# A minibinder on the strand-and-helix face of a rod shape-determining protein

## The covered surface

The surface that this binder covers combines nonpolar strands, parts of several helices, and loops rich in charged residues. It belongs to a rod shape-determining protein from an uncultured Oscillibacter species, and the sequence shown may be a single domain of it. The binder is a 68-residue minibinder. Structures and outcomes alike are computed here: predicted interface quality, not measured affinity, decides how each mutant is judged.

Target sequence: MVQRVRPGMRDAFYEGGRPLLEEWSRTFAPAEITVRCLKTGKQVREKSLVAAQIRAEDGMMERCLAAGEAARAYEDVSGAVVFSPLREGQVACYGGARFLFKALLRQMGPLLPKPLVCVRVQDRTTQVEEIAMTDALLQAGARKVLLYRGSLSGALDRVAERKELRNAVVVHIEPGM

Starting binder sequence: MKEYDSKLKYRKVEIELKDGTKVVFYIYVLENKDGTIEFPKNFIAFTKKGLIGVDKEDVKSIKLLDEE

In silico complex, binder last:
């Protein structure tokens, strides 16, 4: 039996009544994430992908192995799964999202002091998903996280008095963000 | 919840899909200070047969299995 999962798609597999997951993995077009430092203009773009090692006896994710395009090297590795930790611009796998964001912030180079990280959320984003996003970014190296709706400039106007803009980074998650 | 005394945790769940299928895996949840558990709208679960992306719209019920 062949099982595949496509990021951003709603899939399930079943014994005996198994829907074939034709759209996943073989034709993956994972979302992209762009991170931009507002002060320097430096920008990093990466695929929303991670590779993770999965514990065979219970399916617990043991550790992440690679982030971004580099994760594709694990597509045929036994015991590893390649997937996007984000679905519809929201955290679908907390451990994977934390790992991916950490890799992206490290690619930006030294961000000292730790950055204010700004991420746009949709009106439909639930509190669970907001907290998961915030915590994943804090654990990835953010000093603070600004989740905003509407324009970034409007959200930053509320923050300008706190001098947090000196080291601000904006994360864009595509598609849908 | 007004205070962020909530914790993100991976919990073992049994999920019943609307077609009657039941599967067991780990997903992240938010455990609130008042003891309530909140589930994400979309999540990825790992099974012996592969990775599954699950949308809450396909879920009939979710049952926590690791309440100790």
């Amino acid at each position: 039996m062949v099982q595949r999962v496509r990021p951003g798609m709603r899939d399930a597999f079943y014994e005996g009544g198994r829907p074939l997951l034709e759209e996943w993995s073989r034709t993956f077009a994972p979302a992209e994430i762009t991170v931009r430092c507002l002060k320097t203009g430096k920008q990093v773009r990466e695929k929303s992908l991670v590779a993770a090692q999965i514990r065979a006896e219970d399916g617990m994710m043991e550790r992440c192995l690679a982030a971004g395009e580099a994760a594709r090297a694990y597509e045929d590795v036994s015991g590893a799964v390649v997937f996007s930790p984000l679905r519809e611009g929201q955290v679908a796998c907390y451990g994977g999202a934390r790992f991916l964001f950490k890799a992206l912030l490290r690619q930006m180079g030294p961000l000292l002091p730790k950055p204010l990280v700004c991420v746009r959320v949709q009106d439909r984003t639930t509190q669970v998903e907001e907290i998961a996003m915030t915590d994943a970014l804090l654990q990835a190296g953010a000093r603070k996280v600004l989740l905003y709706r509407g324009s970034l400039s409007g959200a930053l106007d509320r923050v300008a008095e706190r001098k947090e803009l000196r080291n601000a980074v904006v994360v864009h998650i595509e598609p849908g963000m | 919840m007004k205070e962020y005394d909530s914790k993100l945790k991976y919990r073992k769940v049994e999920i019943e899909l609307k077609d009657g299928t039941k599967v067991v895996f780990y997903i992240y949840v938010l455990e609130n200070k008042d003891g309530t558990i909140e589930f994400p709208k979309n999540f990825i679960a790992f099974t012996k047969k592969g990775l599954i992306g699950v949308d809450k719209e396909d879920v009939k019920s979710i049952k926590l299995l690791d309440e100790e």

In the starting complex, the binder's fourth and fifth strands supply much of the nonpolar contact. Ile44 and Phe46 lie against target Phe83 and Cys93, and Leu51 covers target Val81 and Phe83. On the first two strands, Leu8, Tyr10, Tyr28 and Leu30 face the target region running from Tyr94 to Ile131. The loop residue Lys41 uses its backbone to hydrogen-bond to target Glu129. Each mutant below is compared with the template, the best-ranked design at that point.

## The Tyr94 and Ala92 region

The first mutant is Y28V/K49G. Tyr28, on the second strand, rests on target Val91, Ala92, Tyr94 and Ala132, and its side chain hydrogen-bonds to the backbone of Val91. Lys49, in a loop, only just reaches target Glu15. For binding to the target, Y28V/K49G is predicted to be harmful, and the template is unchanged. Val28 keeps only Tyr94, while Gly49 comes near Met9, Ala12 and Phe13. The binder also shifts, and Phe46 loses Met61. Valine is smaller than tyrosine and has no hydroxyl, which probably explains the thinner contact at position 28, but the pair does not show which mutation causes the decline.

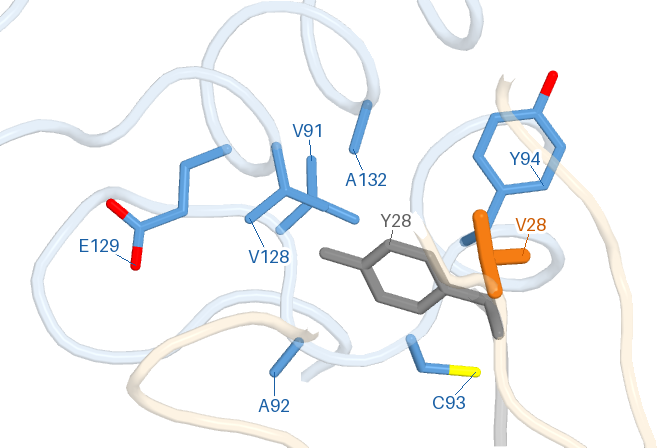
Close-up of Y28V, with the old side chain in gray, the new one in orange and target residues Val91, Ala92, Cys93, Tyr94, Val128, Glu129 and Ala132 in blue. Here and below, any dashes link polar atoms that lie close in one sampled model; the text follows the consensus of the predictions, so the two can differ.

The next mutation is F43I. Phe43, on the fourth strand, makes light contact with target Arg87 and Ala92. In the F43I variant, the bond with the target is predicted to be weaker than in the template, which stays in place. Ile43 has no lasting contact with the target. The binder shifts, and Lys41 gains a salt bridge with target Glu88, which evidently does not compensate. The likely reason is that isoleucine lacks the broad aromatic ring with which phenylalanine reaches this surface.

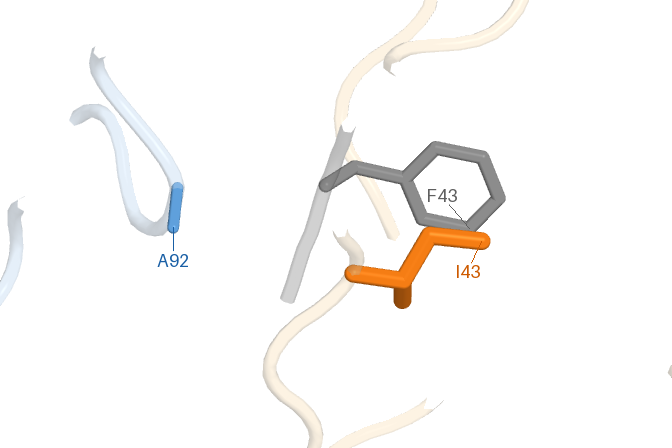
Close-up of F43I beside target residue Ala92.

## The fifth strand and the Met9–Leu21 region

I52L exchanges one aliphatic side chain for another of equal size. Ile52, on the fifth strand, has no lasting contact with the target in the template. With I52L, the predicted affinity of the binder for the target stays about where it was, and the mutation is not carried forward. Leu52 now lies against target Met9, Ala12 and Phe13. In the shifted pose, Ser6 also hydrogen-bonds to Asp135 and Tyr10 touches Met60. The contacts do not explain why these additions bring no predicted gain.

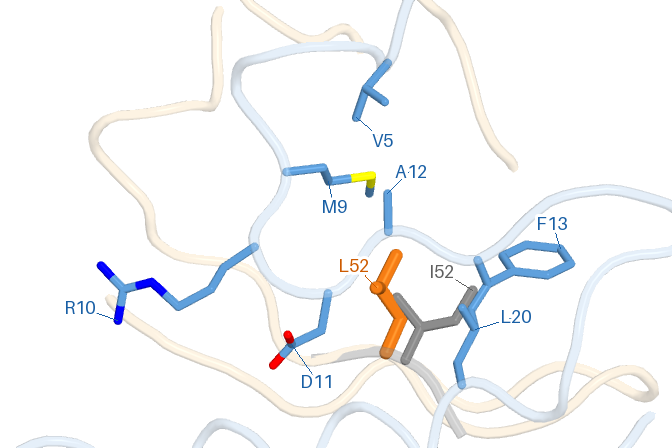
Close-up of I52L with target residues Val5, Met9, Arg10, Asp11, Ala12, Phe13 and Leu20.

G53P acts on the neighboring residue. Gly53 has only slight contact with target Met9 and Arg87. Carrying G53P, the complex with the target is predicted to be more stable than the template, and this mutant becomes the new template. Pro53 rests on target Pro19, Leu21 and Arg87. The binder shifts, Ile44 reaches Leu21, Ile52 reaches Arg18, and the backbone of Leu51 pairs with that of Leu21. Proline probably helps by offering nonpolar surface that glycine lacks.

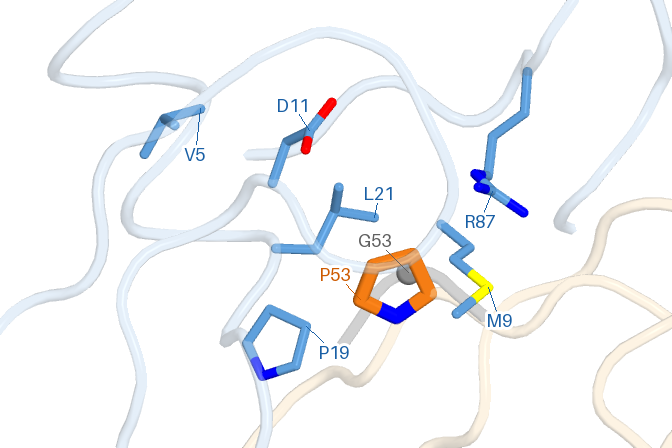
Close-up of G53P with target residues Val5, Met9, Asp11, Pro19, Leu21 and Arg87.

In this new template, Leu51 covers target Leu21, Val81 and Phe83, in addition to its backbone hydrogen bond with Leu21. The mutation L51E places a carboxylate there. The predicted binding outlook for L51E is strongly negative, and the template is retained. Glu51 keeps only Val81. As the pose changes, Met1 gains Lys144, Tyr26 gains Asp58 and Pro40 gains Val128, but Lys41 loses Glu129, Ile44 loses Leu21 and Phe46 loses Met60. A negative charge is probably poorly suited to so nonpolar a site.

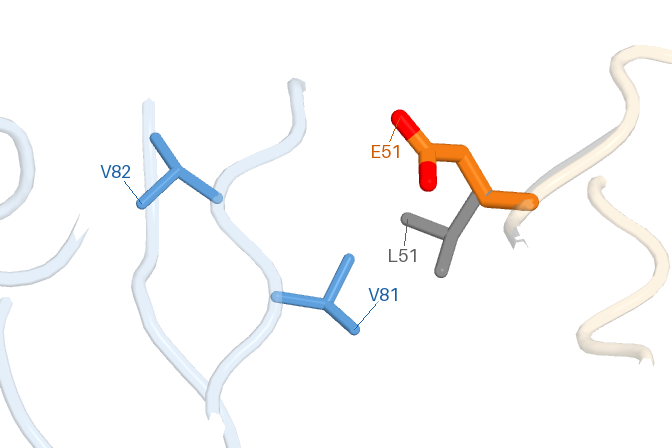
Close-up of L51E, the old binder laid onto the new pose, with target residues Val81 and Val82.

E3D/L51V returns to the same position with a smaller aliphatic residue. Glu3, in a loop, has no lasting contact with the target; Leu51 has the contacts just described. For binding to the target, E3D/L51V is predicted to be harmful, so neither mutation is kept. Asp3 remains without contact, and Val51 holds Val81 and Phe83 but not Leu21. Elsewhere, Leu8 gains Asp135, Tyr26 gains Asp58, and Tyr28 hydrogen-bonds to the backbone of Val91. Lys41, however, loses its side-chain hydrogen bond to the backbone of Arg124 and its contact with Glu129, and Asn42 loses Arg87. The smaller valine may account for the lost Leu21 contact, but the overall decline cannot be assigned to either mutation.

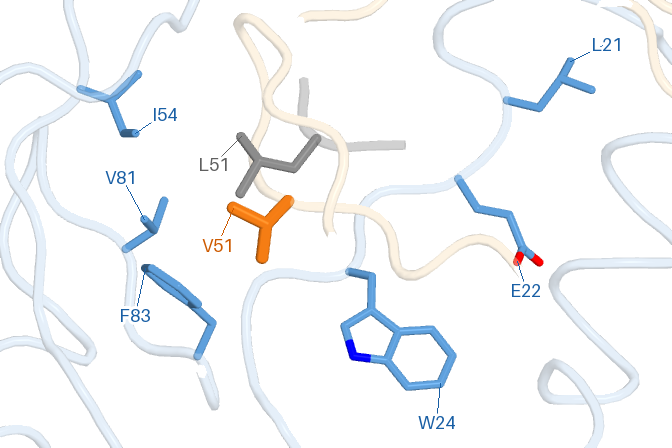
Close-up of L51V with target residues Leu21, Glu22, Trp24, Ile54, Val81 and Phe83.

K49G/D55K alters charge at two places. Lys49 lies near target Glu15 and Leu20, with little contact, while Asp55 on the fifth strand forms a salt bridge with target Arg87. In the K49G/D55K variant, the bond with the target is predicted to be stronger than in the template, and both mutations are carried forward. Neither Gly49 nor Lys55 has a lasting contact. Ile52 also loses Arg18, and the backbone of Val54 loses its hydrogen bond to Arg87. The listed contacts therefore do not explain the improvement, nor can it be divided between the two mutations.

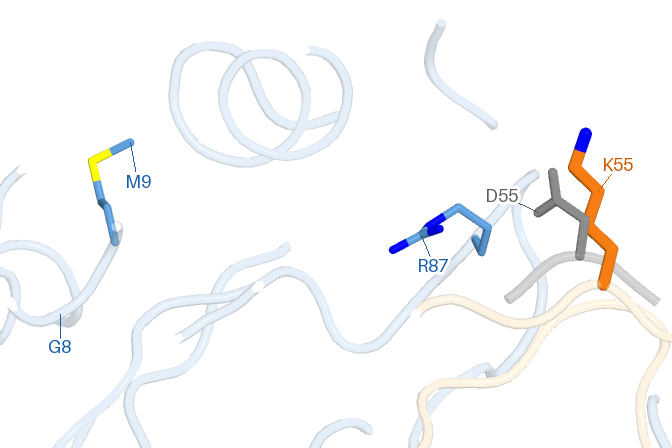
Close-up of D55K with target residues Gly8, Met9 and Arg87.

## The Val128–Glu129 edge

F39Y adds a hydroxyl to an aromatic ring. Phe39, in a loop, just meets target Val128. With F39Y, the predicted affinity of the binder for the target falls, and the template stands. Tyr39 meets Val128 just as lightly. The binder shifts, and Leu8 gains Tyr94. The contacts give no clear cause, although a polar hydroxyl may be less welcome beside a valine.

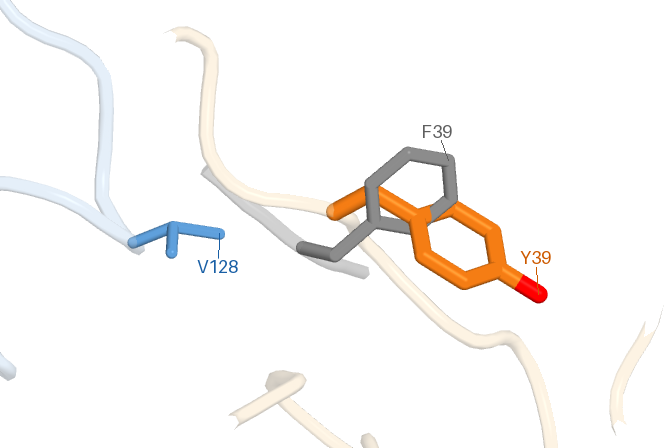
Close-up of F39Y beside target residue Val128.

P40D concerns the next loop residue. Pro40 lies close to target Val91, Val128 and Glu129 without extensive contact. Carrying P40D, the complex with the target is predicted to be far less stable than the template, which is kept. The side chain of Asp40 hydrogen-bonds to the backbone of Glu129, but its charge also sits near that residue's like charge. Lys41 loses both its backbone hydrogen bond to Glu129 and its packing there, and Asn42 loses Arg87. Repulsion between the two acids is a plausible reason.

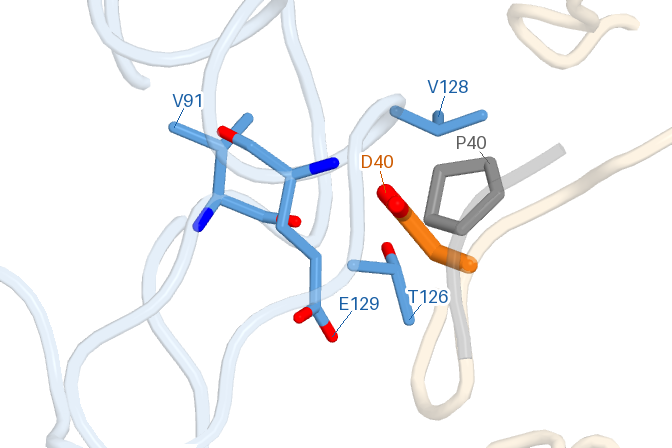
Close-up of P40D with target residues Val91, Thr126, Val128 and Glu129.

L30V shortens a nonpolar side chain on the second strand. Leu30 covers target Gln127 and Ile131. The predicted binding outlook for L30V is neutral, and the template does not change. Val30 touches Val128 and Ile131. Leu8 gains Tyr94, while Asn42 loses a hydrogen bond to Glu88. Both side chains are nonpolar, which probably lets either one serve against this surface.

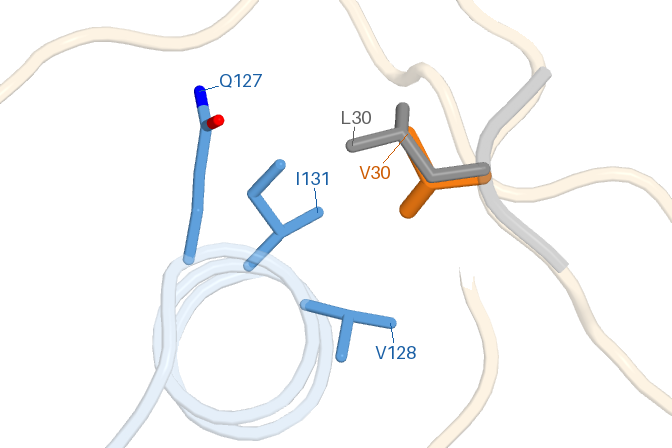
Close-up of L30V with target residues Gln127, Val128 and Ile131.

## The Asp58 loop and the Ala92 strand

K48L removes a positive charge from a binder loop. Lys48 lies against target Asp58, and the two backbones hydrogen-bond. For binding to the target, K48L is predicted to be harmful, leaving the template as it was. Leu48 contacts Ala56 instead. In the shifted pose, Met1 meets Lys144, Leu8 meets Tyr94 and Thr21 meets Phe13, but Ile44 loses its backbone pairing with Ala92. Leucine cannot offer the positive charge that suits Asp58, which is a likely part of the loss.

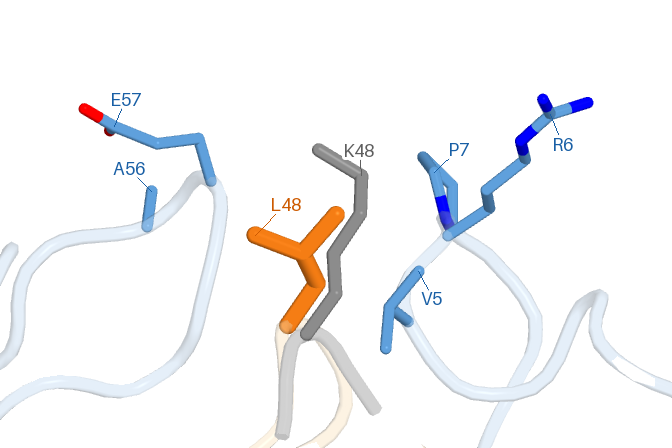
Close-up of K48L, the old binder laid onto the new pose, with target residues Val5, Arg6, Pro7, Ala56 and Glu57.

F43K revisits the fourth strand, where Phe43 now brushes only target Ala92. In the F43K variant, the bond with the target is predicted to be much weaker than in the template, which remains. The model does not settle on a reliable placement of this mutant, so its new contacts cannot be read. Replacing an aromatic ring with a charged, flexible chain probably suits the surroundings of Ala92 poorly.

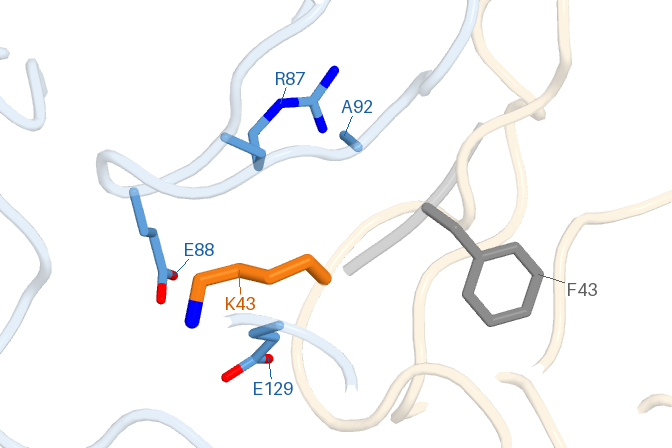
Close-up of F43K, the variant laid onto the earlier design's pose, with target residues Arg87, Glu88, Ala92 and Glu129.

## The Val128 and Ile131 surface

E38N replaces an acid on the third strand with a neutral amide. Glu38 lies lightly beside target Gln127 and Val128. With E38N, the predicted affinity of the binder for the target falls, and Glu38 is retained. Asn38 rests more firmly on Val128, and Leu8 gains Asp135. These contacts do not explain the decline.

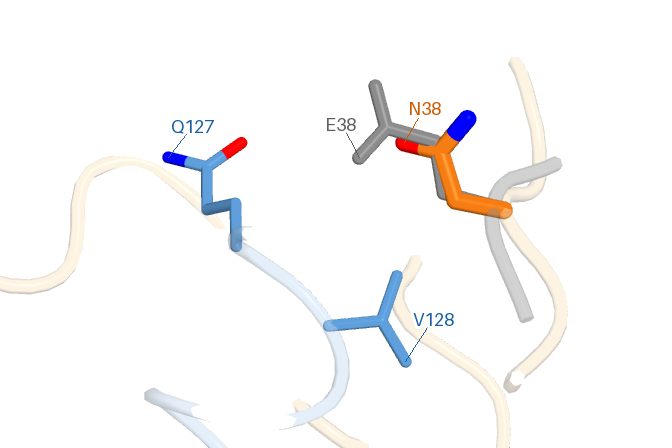
Close-up of E38N with target residues Gln127 and Val128.

L8I changes the shape of an aliphatic side chain on the first strand. Leu8 covers target Ile131 and Ala132. Carrying L8I, the complex with the target is predicted to be about as stable as the template, and Leu8 stays. Ile8 keeps Ile131 but not Ala132. Tyr10 gains Tyr94, and Asn42 loses its hydrogen bond to Glu88. The equal size and nonpolar character of the two residues probably explain the tolerance.

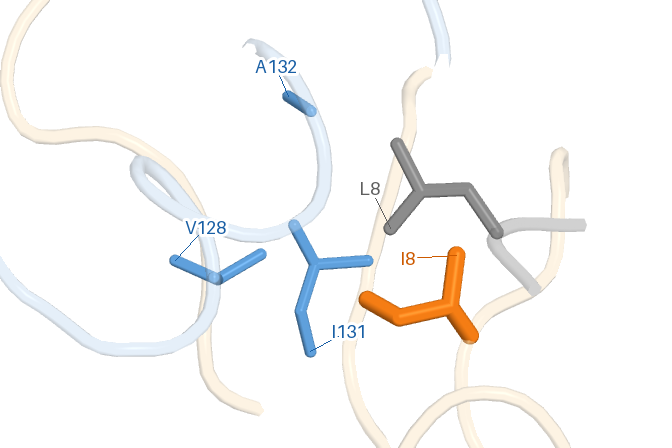
Close-up of L8I with target residues Val128, Ile131 and Ala132.

## The Val81–Phe83 strand and its surroundings

L51V now appears alone, in the template that carries Pro53, Gly49 and Lys55. Here Leu51 covers target Ala12, Val81 and Phe83, and its backbone pairs with that of Ala12. The predicted binding outlook for L51V is positive, and the mutant becomes the new template. Val51 keeps Val81 and Phe83 but gives up Ala12. The binder shifts: Leu8 gains Tyr94, the side chain of Tyr10 hydrogen-bonds to the backbone of Met61, and Tyr26 hydrogen-bonds to Arg55, while Phe46 loses Ile54. Valine is smaller yet still nonpolar, which may let it keep the strand contact as the binder resettles. The earlier decline with E3D/L51V arose in a different template and with a second mutation, so the two results do not conflict.

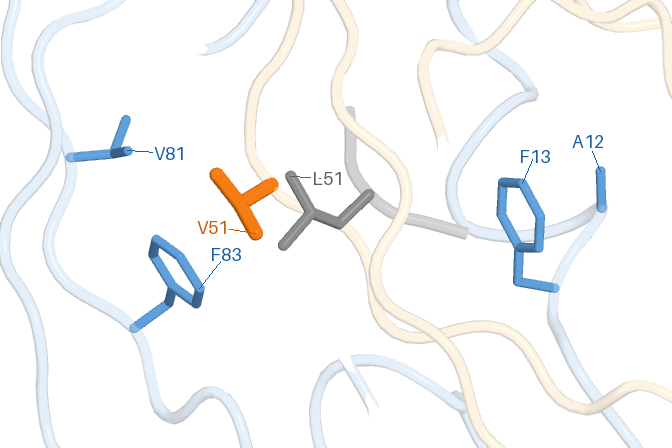
Close-up of L51V with target residues Ala12, Phe13, Val81 and Phe83.

P53M/D58N changes two places at once. Pro53 rests on target Trp24, and Asp58 of the binder, in a loop, comes near target Leu20. For binding to the target, P53M/D58N is predicted to be harmful, and the template is retained. Met53 contacts Glu22, Trp24, Phe28 and Arg87 and pairs its backbone with Glu22; the side chain of Asn58 hydrogen-bonds to the backbone of Leu20 and lies against that residue. Leu8 gains Asp135. Tyr10 exchanges its hydrogen bond to the backbone of Met61 for ones to the backbones of Tyr94 and Gly95, and Tyr26 loses its hydrogen bonds to Arg55 and target Asp58. More local contact thus accompanies a poorer prediction. The lost polar contacts of Tyr26 may contribute, but neither mutation can be singled out.

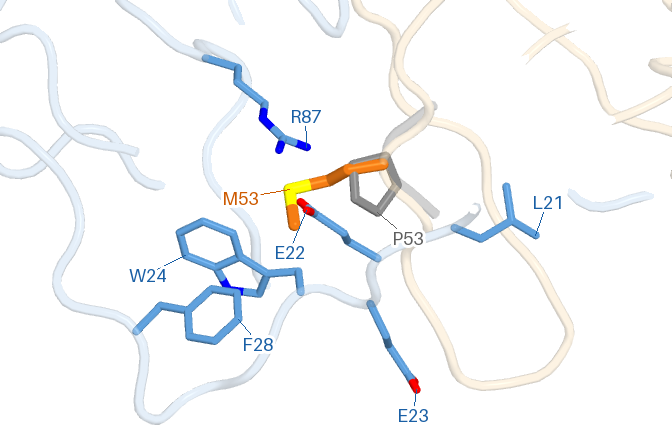
Close-up of P53M with target residues Leu21, Glu22, Glu23, Trp24, Phe28 and Arg87.

F39Y is tested again, now with Val51 in the template. Phe39 still has only a light contact with target Val128. In the F39Y variant, the bond with the target is predicted to be much weaker than in the template, which is left unchanged. Tyr39 again only grazes Val128. Pro40 gains Val128, and Pro53 and Lys55 gain Arg87, but Tyr26 loses its hydrogen bond to Arg55, Pro40 loses Glu129, and Lys41 loses its salt bridge with Glu129. The added hydroxyl may again be unfavorable near valine, though the direct contact hardly changes.

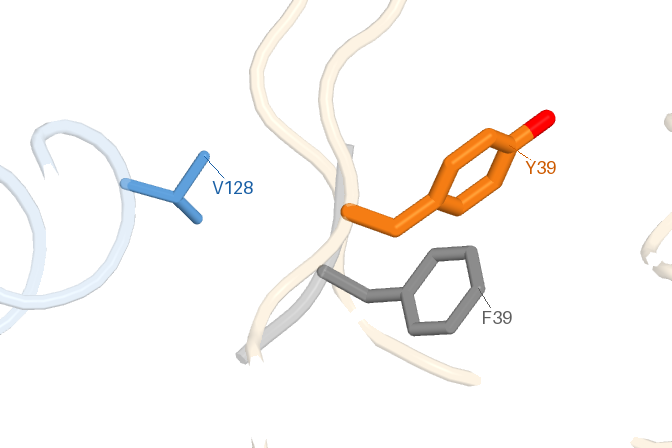
Close-up of F39Y, in the template carrying Val51, beside target residue Val128.

## The resulting complex

The best design overall is the L51V mutant, which carries K49G, L51V, G53P and D55K relative to the start. It is predicted to bind far better than the starting design, and its modelled interface is confident. Whether it binds in reality remains unknown.

Final binder sequence: MKEYDSKLKYRKVEIELKDGTKVVFYIYVLENKDGTIEFPKNFIAFTKGGVIPVKKEDVKSIKLLDEE

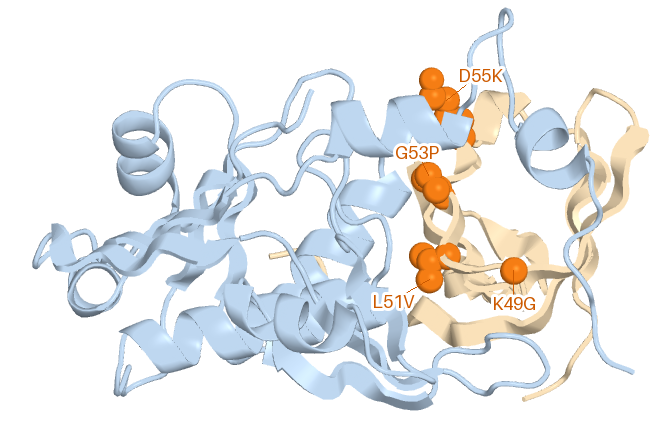
The whole final complex, with the target in pale blue, the binder in pale orange and the side chains that differ from the start as orange spheres.

## What this target wants from a binder

The predictions favor a compact nonpolar center. Position 51 wants an aliphatic side chain against target Val81 and Phe83: valine is preferred over leucine in the later template, while glutamate is strongly disfavored. Ile44 and Phe46, never varied, complete this contact in the final model. At position 53, proline is favored over glycine; methionine does worse only in company with D58N, so its own effect is uncertain.

Around this center, aromatic residues matter. Position 43 favors phenylalanine over isoleucine and, more strongly, over lysine. Position 39 favors phenylalanine over tyrosine in both templates tested. Tyr28 also seems worth keeping, although its replacement was tested only alongside K49G. Positions 8, 30 and 52 tolerate a change between aliphatic residues.

At the charged rim, the predictions favor Lys48 near target Asp58 and Pro40 near target Glu129, where an added acid is best avoided. Lys41, itself untested, forms a salt bridge with Glu129 in the final model. Glu38 is preferred to asparagine for reasons the contacts do not reveal. Gly49 and Lys55 are favored as a pair; Lys55 meets target Glu23 in the final model, but their separate contributions remain open. A larger number of contacts is not, by itself, a reliable sign of a better predicted design.